Engineer: The target is the nitrate reductase-like protein NarX from Corynebacterium, possibly only one domain of it. Its sequence: MRTHVGIVPAPTPAVAITQQQRRRLFMACSLLLDYPDEVLIQRIPTVREALGAMPAAIEAELEGFFHATDTHAARWLEEHYVDTFDQRRRCSLFLSYYAVGDTRQRGTAILAFRDALGALGFELDRDELPDHLCVLLEAAGLAQGEVHDQATQILATHRDGIEVLRAALETFDSPYAHLIKAVCMALPEIDQELAQHFMELIRQGPPSELVGLGTPFPFAQTENP
The starting minibinder: RRRRRRRRRSDNRRILRSYIERLLRFERNNDFSDFKSSFSEEEREEFKEAAREMREEGDIESFLRDLGIKDPKVFAFLYFILAFL

In silico complex, binder last:
């Protein structure tokens, strides 16, 4: 899958991980990829403990992040977060940014994320944006069994955008690059039929109707669990 | 044998509620200088054991809803520690 921001970097090599380890990683990253106010900073030691044992390559990245939170002042982290995620085009946490180049297509892409999450039984608050990486990581981390695997496939379908984000963060020497790289290590191979279906839905987005989104997504169409 | 499980289930919910209510009170009051003294190592271990047993027997999501946790960020954090700490 291509992004509108150009050539995708070489993908991060996969690391073998259990479902429970992936759930812990995704939940932790969802919590940590938020504005680092005083409450979040105080929660970091607890998040670090709850992550538990991880494959060595993933542990190395997580330790890189925690080292930075241990050694930088809280104000530095706050300012860095804003400078990075609010002001840099290449560092968006919204996956629709990487999927499409036209802002009108982003509305259709956002609805596709919402519908995919809805098909898996997730209910979002009105203020939550379904294409935000943290929302998707949380959804996958909260889920178990087949639902976890299907939610993880949403992320895997957008791996190219996540890898672009990782590379941009590495260019800035951002400690958040560690979290994104750990996520990339934990992503499975994409389901090519699903990826093509997502792109087709985005391309078909009609101006006033969701004809291309009127059919169920290729994910599970189960009732809420 | 089964009585131990039932007694632990009732005690576990009370232990978890007490710990969570103190944690949220600590965060709300912004008393970060007192963080370590708020939770002894014994209290943390008791929480972990109660959470482990809840994971085996109960629904974390239902427990958090019974506590009235409505803020999504708080809910996600509490879910994470109950599920994995």
């Amino acid at each position: 899958m291509r992004t509108h921001v150009g050539i995708v970097p070489a993908p991060t090599p996969a690391v073998a991980i259990t479902q429970q380890q992936r759930r812990r990683l995704f939940m932790a990253c969802s919590l940590l990829l938020d504005y680092p106010d005083e409450v979040l900073i105080q929660r970091i030691p607890t998040v670090r403990e709850a992550l538990g044992a991880m494959p060595a390559a993933i542990e190395a990245e997580l330790e890189g992040f925690f080292h930075a939170t241990d050694t930088h002042a809280a104000r530095w982290l706050e300012e860095h977060y804003v400078d990075t995620f609010d002001q840099r085009r290449r560092c968006s946490l919204f996956l629709s940014y990487y999927a499409v180049g036209d802002t009108r297509q982003r509305g259709t892409a956002i609805l596709a994320f919402r519908d995919a999450l809805g098909a898996l039984g997730f209910e979002l608050d009105r203020d939550e944006l379904p294409d935000h990486l943290c929302v998707l990581l949380e959804a996958a981390g909260l889920a178990q069994g087949e639902v976890h695997d299907q939610a993880t496939q949403i992320l895997a379908t957008h791996r190219d955008g996540i890898e672009v984000l990782r590379a941009a963060l590495e260019t800035f020497d951002s400690p958040y690059a560690h979290l994104i790289k750990a996520v990339c290590m934990a992503l499975p191979e994409i389901d090519q039929e699903l990826a093509q279906h997502f792109m087709e839905l985005i391309r078909q987005g009609p101006p006033s109707e969701l004809v291309g989104l009127g059919t169920p997504f290729p994910f599970a169409q189960t009732e809420n669990p | 044998r089964r009585r131990r499980r039932r007694r632990r289930r009732s005690d576990n919910r009370r232990i978890l509620r007490s710990y969570i209510e103190r944690l949220l009170r600590f965060e709300r009051n912004n008393d970060f200088s007192d963080f370590k003294s708020s939770f002894s190592e014994e209290e943390r271990e008791e929480f972990k054991e109660a959470a482990r047993e809840m994971r085996e027997e109960g629904d974390i999501e239902s427990f958090l809803r019974d506590l009235g946790i409505k803020d999504p960020k708080v809910f996600a954090f509490l879910y994470f520690i109950l599920a994995f700490l």
Every structure and every effect on binding discussed here comes from a structure prediction model's scoring of the interface, not from an experiment.

Engineer: The first round makes two mutations in the binder, Glu27 to Ile in helix 1 and Leu85 to Gln in the loop at the C-terminal end. Is the double mutant predicted to improve on the starting design?

Analyst: No, it is predicted to be a large step backward, so the starting design remains the current lead. There, the binder's Glu27 forms a salt bridge with the target's Arg43, and Leu85 rests against Glu49 and Ala50. Ile27 finds no lasting partner, and Gln85 only grazes Arg24 and Ala50. The binder also shifts, and its Arg44 and Lys48 lose their salt bridges with the target's Glu49. A likely reason is that uncharged Ile cannot pair with Arg43.

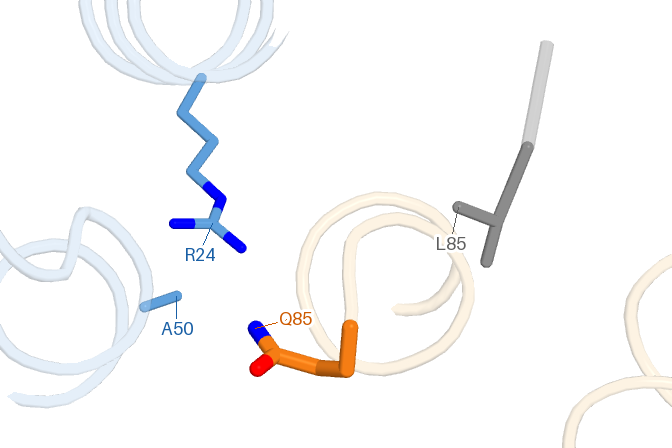
Close-up of Leu85 to Gln, with the old binder laid onto the new pose: old side chain gray, new one orange, and the target's Arg24 and Ala50 blue. Each close-up shows one of several predicted models, with close polar atoms joined by dashes; the text follows the consensus of the predictions, so the two can differ.

Engineer: Next come Glu27 to Leu and, in helix 4, Ala76 to Val. Does this pair weaken binding?

Analyst: Yes, the model expects it to, and by a wide margin; the lead is unchanged. Leu27 gives up the salt bridge for slight contact with the target's Gln42 and Arg43. Val76 keeps Ala76's contact with Glu138 and adds Leu31. Elsewhere, Arg44 and Lys48 again let go of Glu49, although the binder's Lys36 picks it up. The lost charge at 27 may matter more than the added bulk at 76, but the pair was not separated.

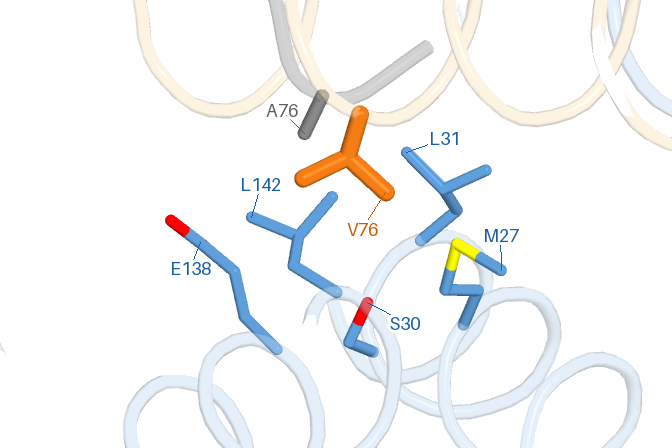
Close-up of Ala76 to Val, with the target's Met27, Ser30, Leu31, Glu138 and Leu142.

Engineer: This round combines three mutations: Ala76 to Asn and Phe80 to Tyr in helix 4, and Leu85 to Phe. Do they leave binding unchanged?

Analyst: No, predicted binding goes down, and the lead stays. The contacts don't explain why. Asn76 still touches the target's Glu138 and adds a hydrogen bond to it. Tyr80 keeps all of Phe80's neighbors, Arg24, Met27, Ala28, Leu31, Val47 and Ala50, and its side chain hydrogen-bonds to the backbone of Val47 and Leu51. Phe85 still meets Glu49 and Ala50. The one listed loss is Phe84's contact with Ala50. New hydrogen bonds evidently don't guarantee a better prediction.

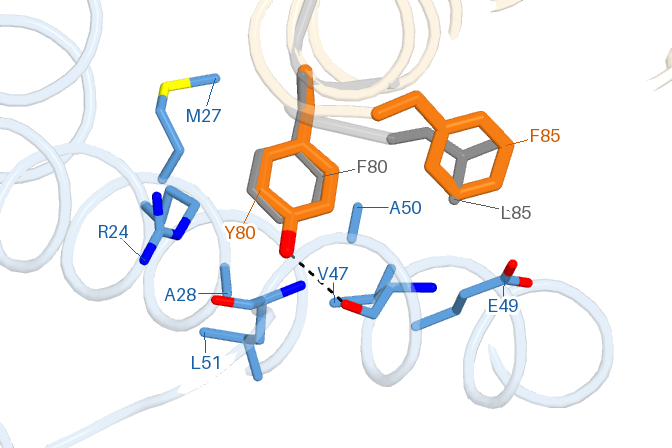
Close-up of Phe80 to Tyr and Leu85 to Phe, with the target's Arg24, Met27, Ala28, Val47, Glu49, Ala50 and Leu51.

Engineer: Now Glu27 to Met, with Tyr79 to Phe and Phe84 to Tyr in helix 4. Does the triple mutant leave binding intact?

Analyst: No, it is predicted to impair binding severely, and it is dropped. In the lead, Glu27 pairs with Arg43, Tyr79 lies against Leu142, and Phe84 covers Arg23, Arg24 and Ala50. The model can't place the variant reliably, so there are no new contacts to compare. Met27 has no charge to offer Arg43, which may contribute, but the three mutations can't be told apart.

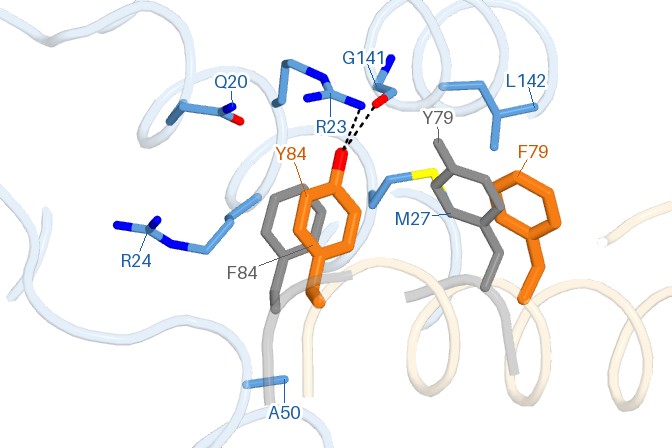
Close-up of Phe84 to Tyr and Tyr79 to Phe, with the target's Gln20, Arg23, Arg24, Met27, Ala50, Gly141 and Leu142.

Engineer: Two helix 4 mutations follow, Lys73 to Asn and Phe84 to Leu. Is this variant predicted to be better than the current lead?

Analyst: No, much worse, and the lead holds its place. Lys73 forms a salt bridge with the target's Asp34, while Phe84 covers Arg23, Arg24 and Ala50. Once more the model has no dependable pose for the variant. Asn is neutral, so it can't replace the charge pairing with Asp34, and Leu lacks Phe's aromatic ring. Either change could be responsible.

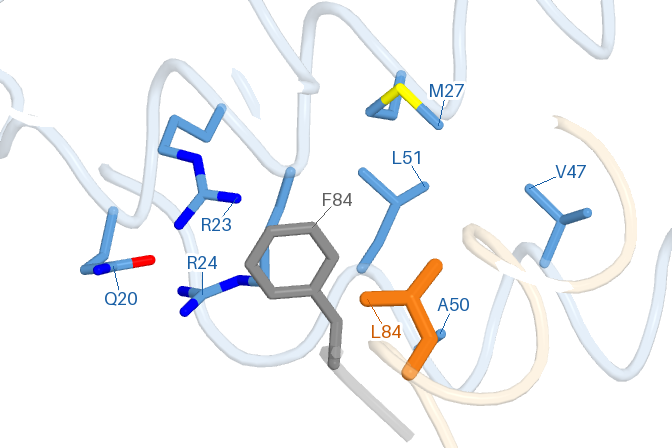
Close-up of Phe84 to Leu, laid onto the earlier design's pose, with the target's Gln20, Arg23, Arg24, Met27, Val47, Ala50 and Leu51.

Engineer: This round has Glu27 to Asp, Phe32 to Tyr in the loop after helix 1, and Lys48 to Val in helix 2. Does it weaken binding?

Analyst: Yes, it is predicted to, so nothing carries forward. Asp27 is still acidic and keeps the salt bridge with Arg43. Phe32 sits against the target's Glu38 and Gln42, and Tyr32 retains only Gln42. Val48 has no lasting contact where Lys48 had a salt bridge with Glu49. Losing that positive charge is a plausible cause, though the change at 32 may share in it.

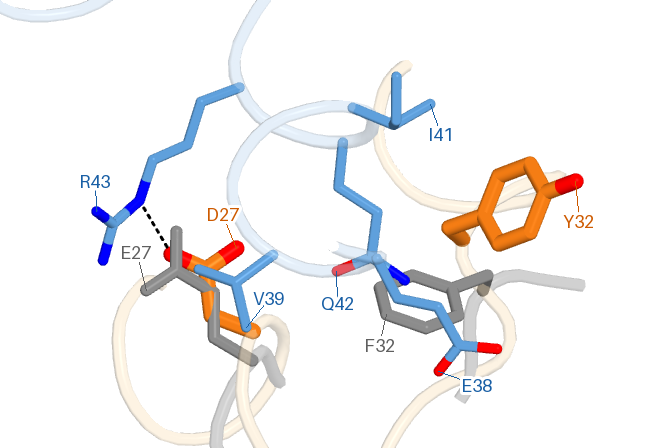
Close-up of Phe32 to Tyr and Glu27 to Asp, with the target's Glu38, Val39, Ile41, Gln42 and Arg43.

Engineer: Next are Phe32 to His, Phe77 to Tyr and Tyr79 to Asn, the last two in helix 4. Is binding left unchanged?

Analyst: No, it is predicted to go down, and the lead stays put. His32 moves to Pro45 and Thr46, with a hydrogen bond to Thr46. Tyr77 keeps Phe77's contacts with Leu31, Arg43, Thr46 and Val47, and Asn79 still reaches Leu142. The whole binder shifts, however: Arg44 and Lys48 lose their salt bridges with Glu49, Lys36 gains one, and Phe80 leaves Arg24. The contacts don't show which mutation drives the shift.

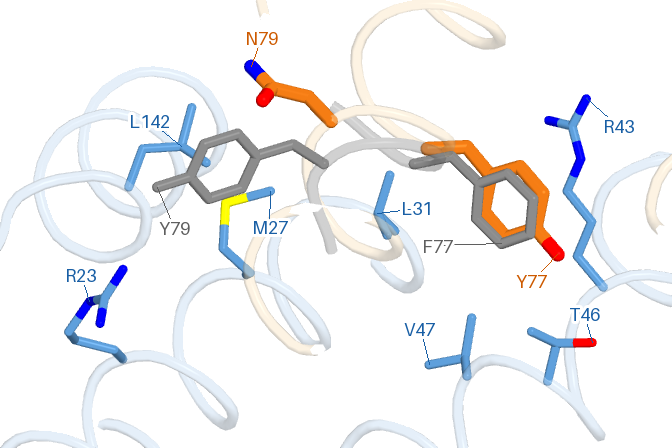
Close-up of Phe77 to Tyr and Tyr79 to Asn, with the target's Arg23, Met27, Leu31, Arg43, Thr46, Val47 and Leu142.

Engineer: Three helix 4 positions change together: Lys73 to Arg, Phe77 to Ala and Phe84 to Met. Does binding stay intact?

Analyst: No, the predicted loss is large, and the lead survives. No trustworthy placement emerges, so the new contacts are unknown. Arg73 preserves the positive charge that Lys73 offers Asp34. Ala77, by contrast, is far smaller than the Phe that fills the space beside Leu31, Arg43, Thr46 and Val47. That lost bulk may be a main cause, but Met84 changes at the same time.

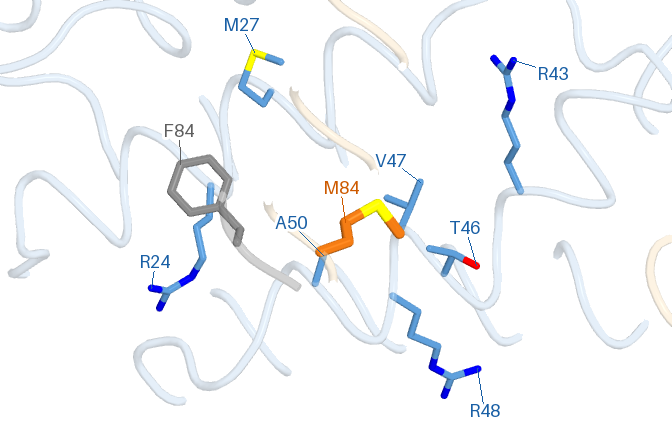
Close-up of Phe84 to Met, laid onto the earlier design's pose, with the target's Arg24, Met27, Arg43, Thr46, Val47, Arg48 and Ala50.

Engineer: This round pairs Phe26 to Ile in helix 1 with the binder's own Asp34 to Ser in the following loop. Is it predicted to be an improvement?

Analyst: Yes, an improvement, and both mutations carry forward as the current lead. The contacts hardly explain it. Phe26 had no lasting contact with the target, and Ile26 only skims Gln42. Position 34 of the binder touches nothing before or after. The benefit may arise away from direct contacts, and the pair can't be split.

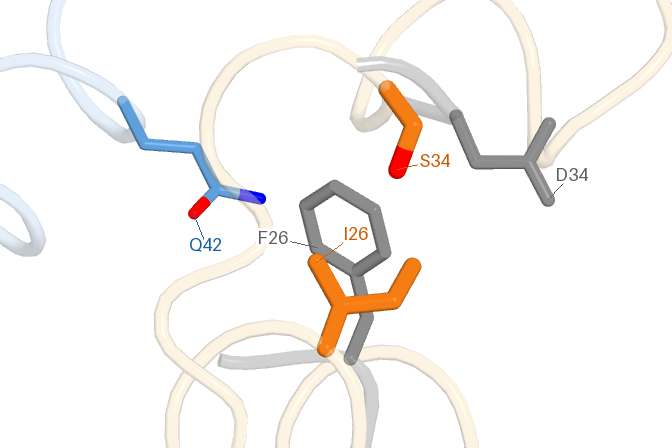
Close-up of Phe26 to Ile and Asp34 to Ser, with the target's Gln42.

Engineer: Onto that lead go Phe32 to Val, Ala76 to Leu and Phe84 to Met. Does this weaken binding?

Analyst: Yes, according to the prediction, so the lead with Ile26 and Ser34 stays. Val32 loses Phe32's contacts with Glu38 and Gln42. Leu76 turns Ala76's light touch on Met27, Leu31 and Glu138 into fuller contact and adds Leu142. Met84 keeps Arg24 and Ala50, swapping Arg23 for Met27. The gains in helix 4 don't rescue the variant; perhaps Val is too small to replace Phe at 32.

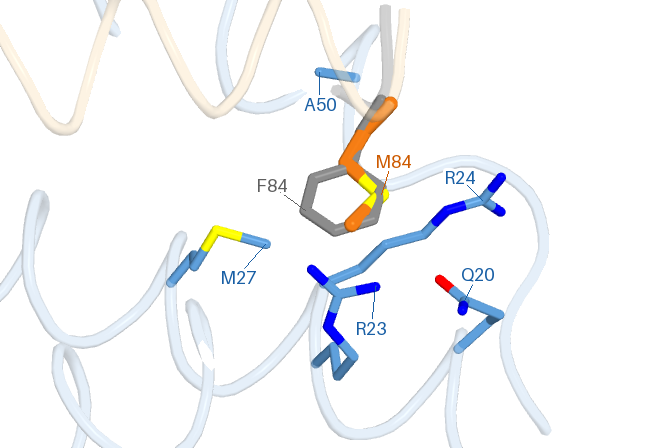
Close-up of Phe84 to Met, with the target's Gln20, Arg23, Arg24, Met27 and Ala50.

Engineer: Now Lys48 to Ala in helix 2 and Phe80 to Gln in helix 4. Do they leave binding unchanged?

Analyst: No, predicted binding falls steeply, and the lead is kept. The model finds no convincing pose. Lys48 had paired with Glu49, and Phe80 had been surrounded by Arg24, Met27, Ala28, Leu31, Val47 and Ala50. Placing polar Gln in that largely greasy pocket is a likely problem, but Ala48 also removes a charge.

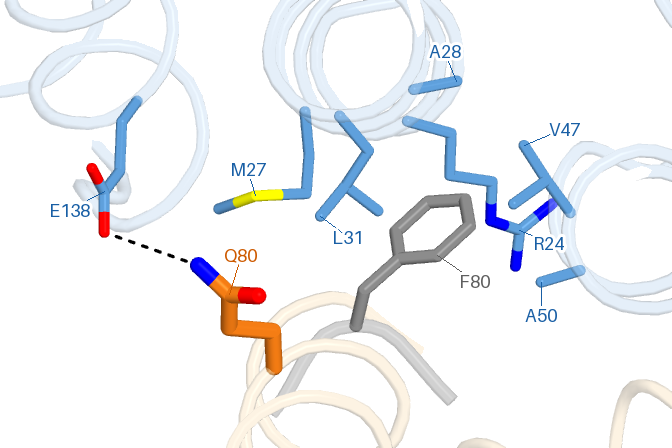
Close-up of Phe80 to Gln, with the target's Arg24, Met27, Ala28, Leu31, Val47, Ala50 and Glu138.

Engineer: The next three are Asp31 to Ala and Phe35 to Val, both in the loop after helix 1, and Lys73 to Leu in helix 4. Is binding left intact?

Analyst: No, it is predicted to be impaired, and the lead doesn't change. Ala31 gains a hydrogen bond from its backbone to Gln42, but Val35 loses Phe35's contact with that same residue, as does the unchanged Phe32. Leu73 swaps the salt bridge with the target's Asp34 for faint contact with Leu31, Asp34 and Arg43. Neutral Leu can't answer Asp34's charge, which probably contributes.

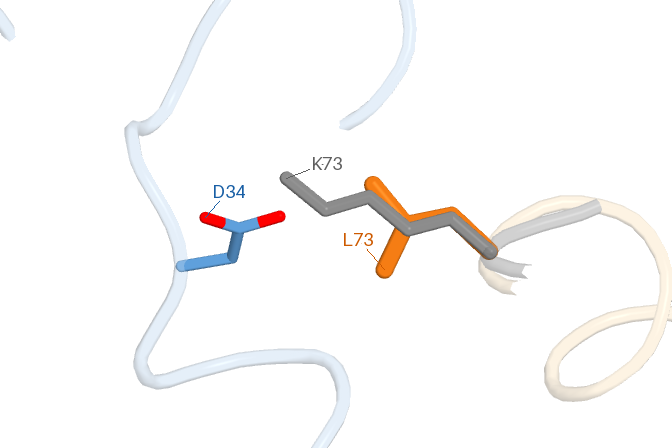
Close-up of Lys73 to Leu, with the target's Asp34.

Engineer: This round brings Lys48 to Leu, Ala76 to Tyr and Phe77 to Asp. Is the variant predicted to beat the current lead?

Analyst: No, it falls far behind, and the lead remains. The pose is too uncertain to read contacts from. Leu48 can't form Lys48's salt bridge with Glu49, and Tyr76 is much bulkier than Ala. Asp77 puts a charge where Phe77 met Leu31 and Val47, which may be especially costly, though the round can't prove it.

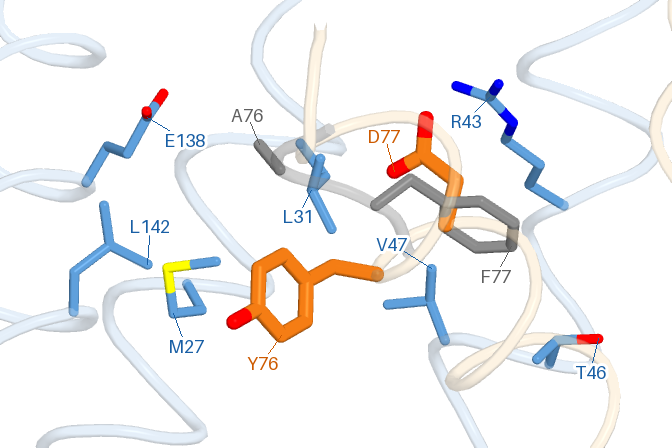
Close-up of Phe77 to Asp and Ala76 to Tyr, laid onto the earlier design's pose, with the target's Met27, Leu31, Arg43, Thr46, Val47, Glu138 and Leu142.

Engineer: Next, Asn30 to Thr in the loop after helix 1 and Lys73 to Ser. Does this weaken binding?

Analyst: Yes, it is predicted to, and neither mutation is kept. Asn30 lightly touches Glu38 and Val39; Thr30 touches only Glu38. Ser73 has a slight contact with Arg43 in place of the salt bridge with Asp34. Glu27 also loses its contact with Val39. The missing charge at 73 is the likelier cause, as contact at 30 was slight to begin with.

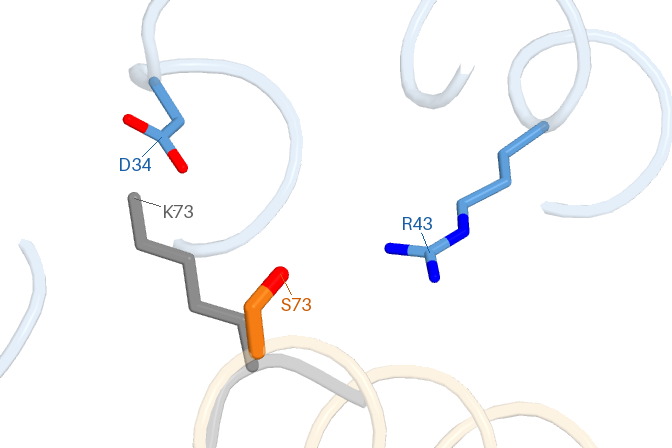
Close-up of Lys73 to Ser, with the target's Asp34 and Arg43.

Engineer: Now Pro72 to Met and Lys73 to Arg, side by side in helix 4. Do they leave binding unchanged?

Analyst: Yes, essentially unchanged in the prediction, so the lead is retained. Met72 trades Pro72's contact with Arg126 for one with Asp125. Arg73 keeps the salt bridge with the target's Asp34, which fits the idea that positive charge is what counts there.

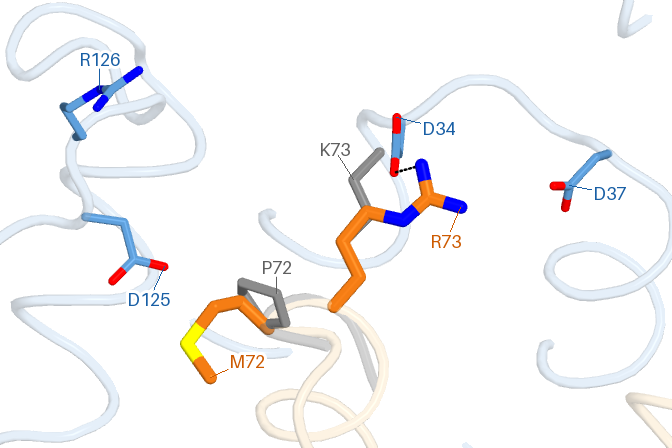
Close-up of Lys73 to Arg and Pro72 to Met, with the target's Asp34, Asp37, Asp125 and Arg126.

Engineer: This round has Phe77 to Met and Phe84 to Asn. Does it leave binding intact?

Analyst: No, it is predicted to do severe damage, and the lead stands. No reliable pose results. Phe77 had contacted Leu31, Arg43, Thr46 and Val47, and Phe84 had covered Arg23, Arg24 and Ala50. Both aromatic rings disappear at once, a reasonable explanation that doesn't say which loss is worse.

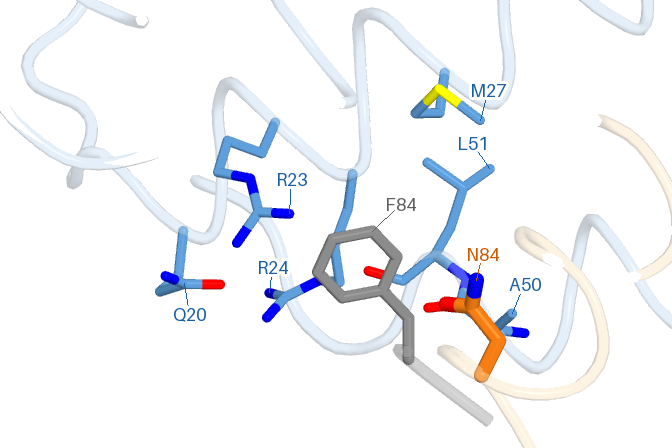
Close-up of Phe84 to Asn, laid onto the earlier design's pose, with the target's Gln20, Arg23, Arg24, Met27, Ala50 and Leu51.

Engineer: Three mutations follow: Asn30 to Arg, Pro72 to Arg and Val74 to Glu. Is the variant predicted to improve on the lead?

Analyst: Yes, an improvement, and all three join Ile26 and Ser34 in the current lead. Arg72 forms salt bridges with the target's Glu128 and Glu138, where Pro72 had only touched Arg126. Arg30 makes firmer contact with Val39, Glu74 still just brushes Arg43, and Tyr79 gains a hydrogen bond to Arg23. Arg72's new charge pairs are the most visible reason, but no variant isolates them.

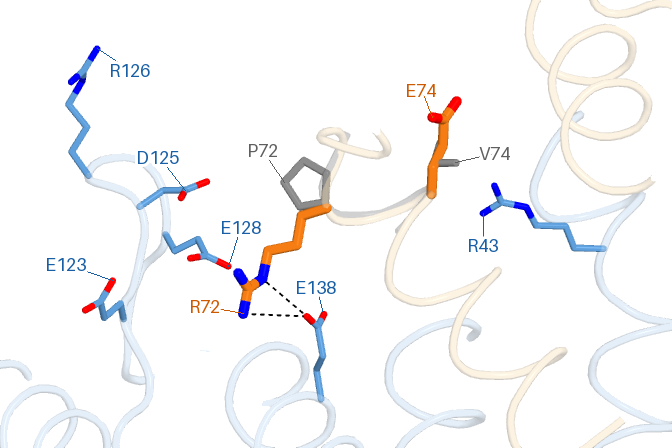
Close-up of Pro72 to Arg and Val74 to Glu, with the target's Arg43, Glu123, Asp125, Arg126, Glu128 and Glu138.

Engineer: On that lead, Phe80 to Tyr and Phe84 to Tyr are tried together. Do they weaken binding?

Analyst: No, predicted binding is about the same, so the lead isn't replaced. Tyr80 keeps every neighbor of Phe80 and adds side-chain hydrogen bonds to the backbone of Val47 and Leu51. Tyr84 holds Arg24 and gains Ala50 but loses Arg23. Both residues remain aromatic, which may be why little changes.

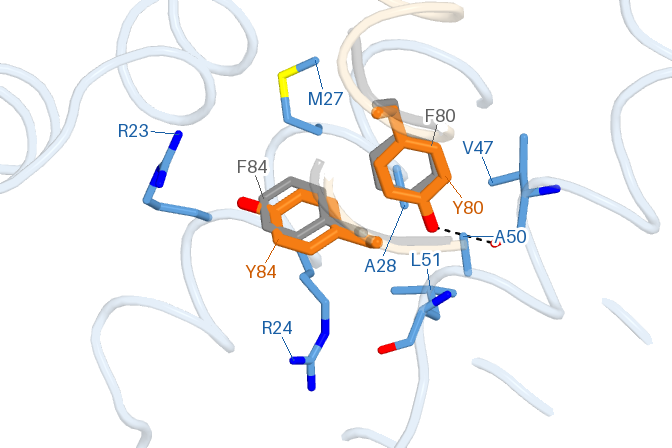
Close-up of Phe80 to Tyr and Phe84 to Tyr, with the target's Arg23, Arg24, Met27, Ala28, Val47, Ala50 and Leu51.

Engineer: Which design finishes as the overall best?

Analyst: The one carrying Phe26 to Ile, Asn30 to Arg, Asp34 to Ser, Pro72 to Arg and Val74 to Glu. It is predicted to bind better than the starting design, with a confidently modelled interface. Its sequence: RRRRRRRRRSDNRRILRSYIERLLRIERNRDFSSFKSSFSEEEREEFKEAAREMREEGDIESFLRDLGIKDRKEFAFLYFILAFL

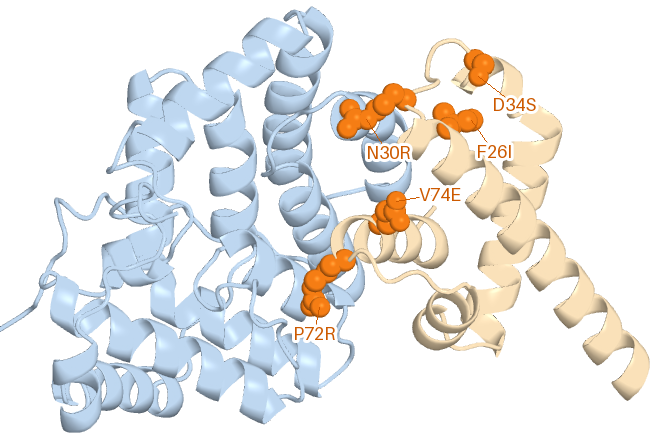
The whole final complex, target pale blue and binder pale orange, with the side chains that differ from the start as orange spheres.

Engineer: What, then, does this target want from a binder?

Analyst: The predictions favor a greasy, aromatic core ringed by matched charges. In helix 4, Phe77 and Phe80 fill the groove around the target's Leu31, Val47 and Ala50, with Phe84 beside Arg23 and Arg24. Tyr at 80 and 84 together is tolerated, though each also appears in losing combinations. No replacement at 77 helped, and Ala, Asp and Met there all came in rounds with large predicted losses. Phe32 also looks worth keeping: Tyr, His and Val each sat in a weaker variant.

Around that core, the predictions favor an acid at 27 facing Arg43, and positive charge at 48 facing Glu49, at 73 facing Asp34 and at 72 facing Glu128 and Glu138. At 73, Arg can stand in for Lys; Asn, Leu and Ser all came with losses. Leu85 is best left alone, since neither Gln nor Phe helped.

What to avoid is neutralizing those charged positions, or putting small or polar side chains into the aromatic core. Extra contacts alone are a poor guide, as the bulkier residues tried at 76 show. Most mutations were tested in groups, so these are leanings rather than rules, and the gain from Ile26 and Ser34 remains unexplained.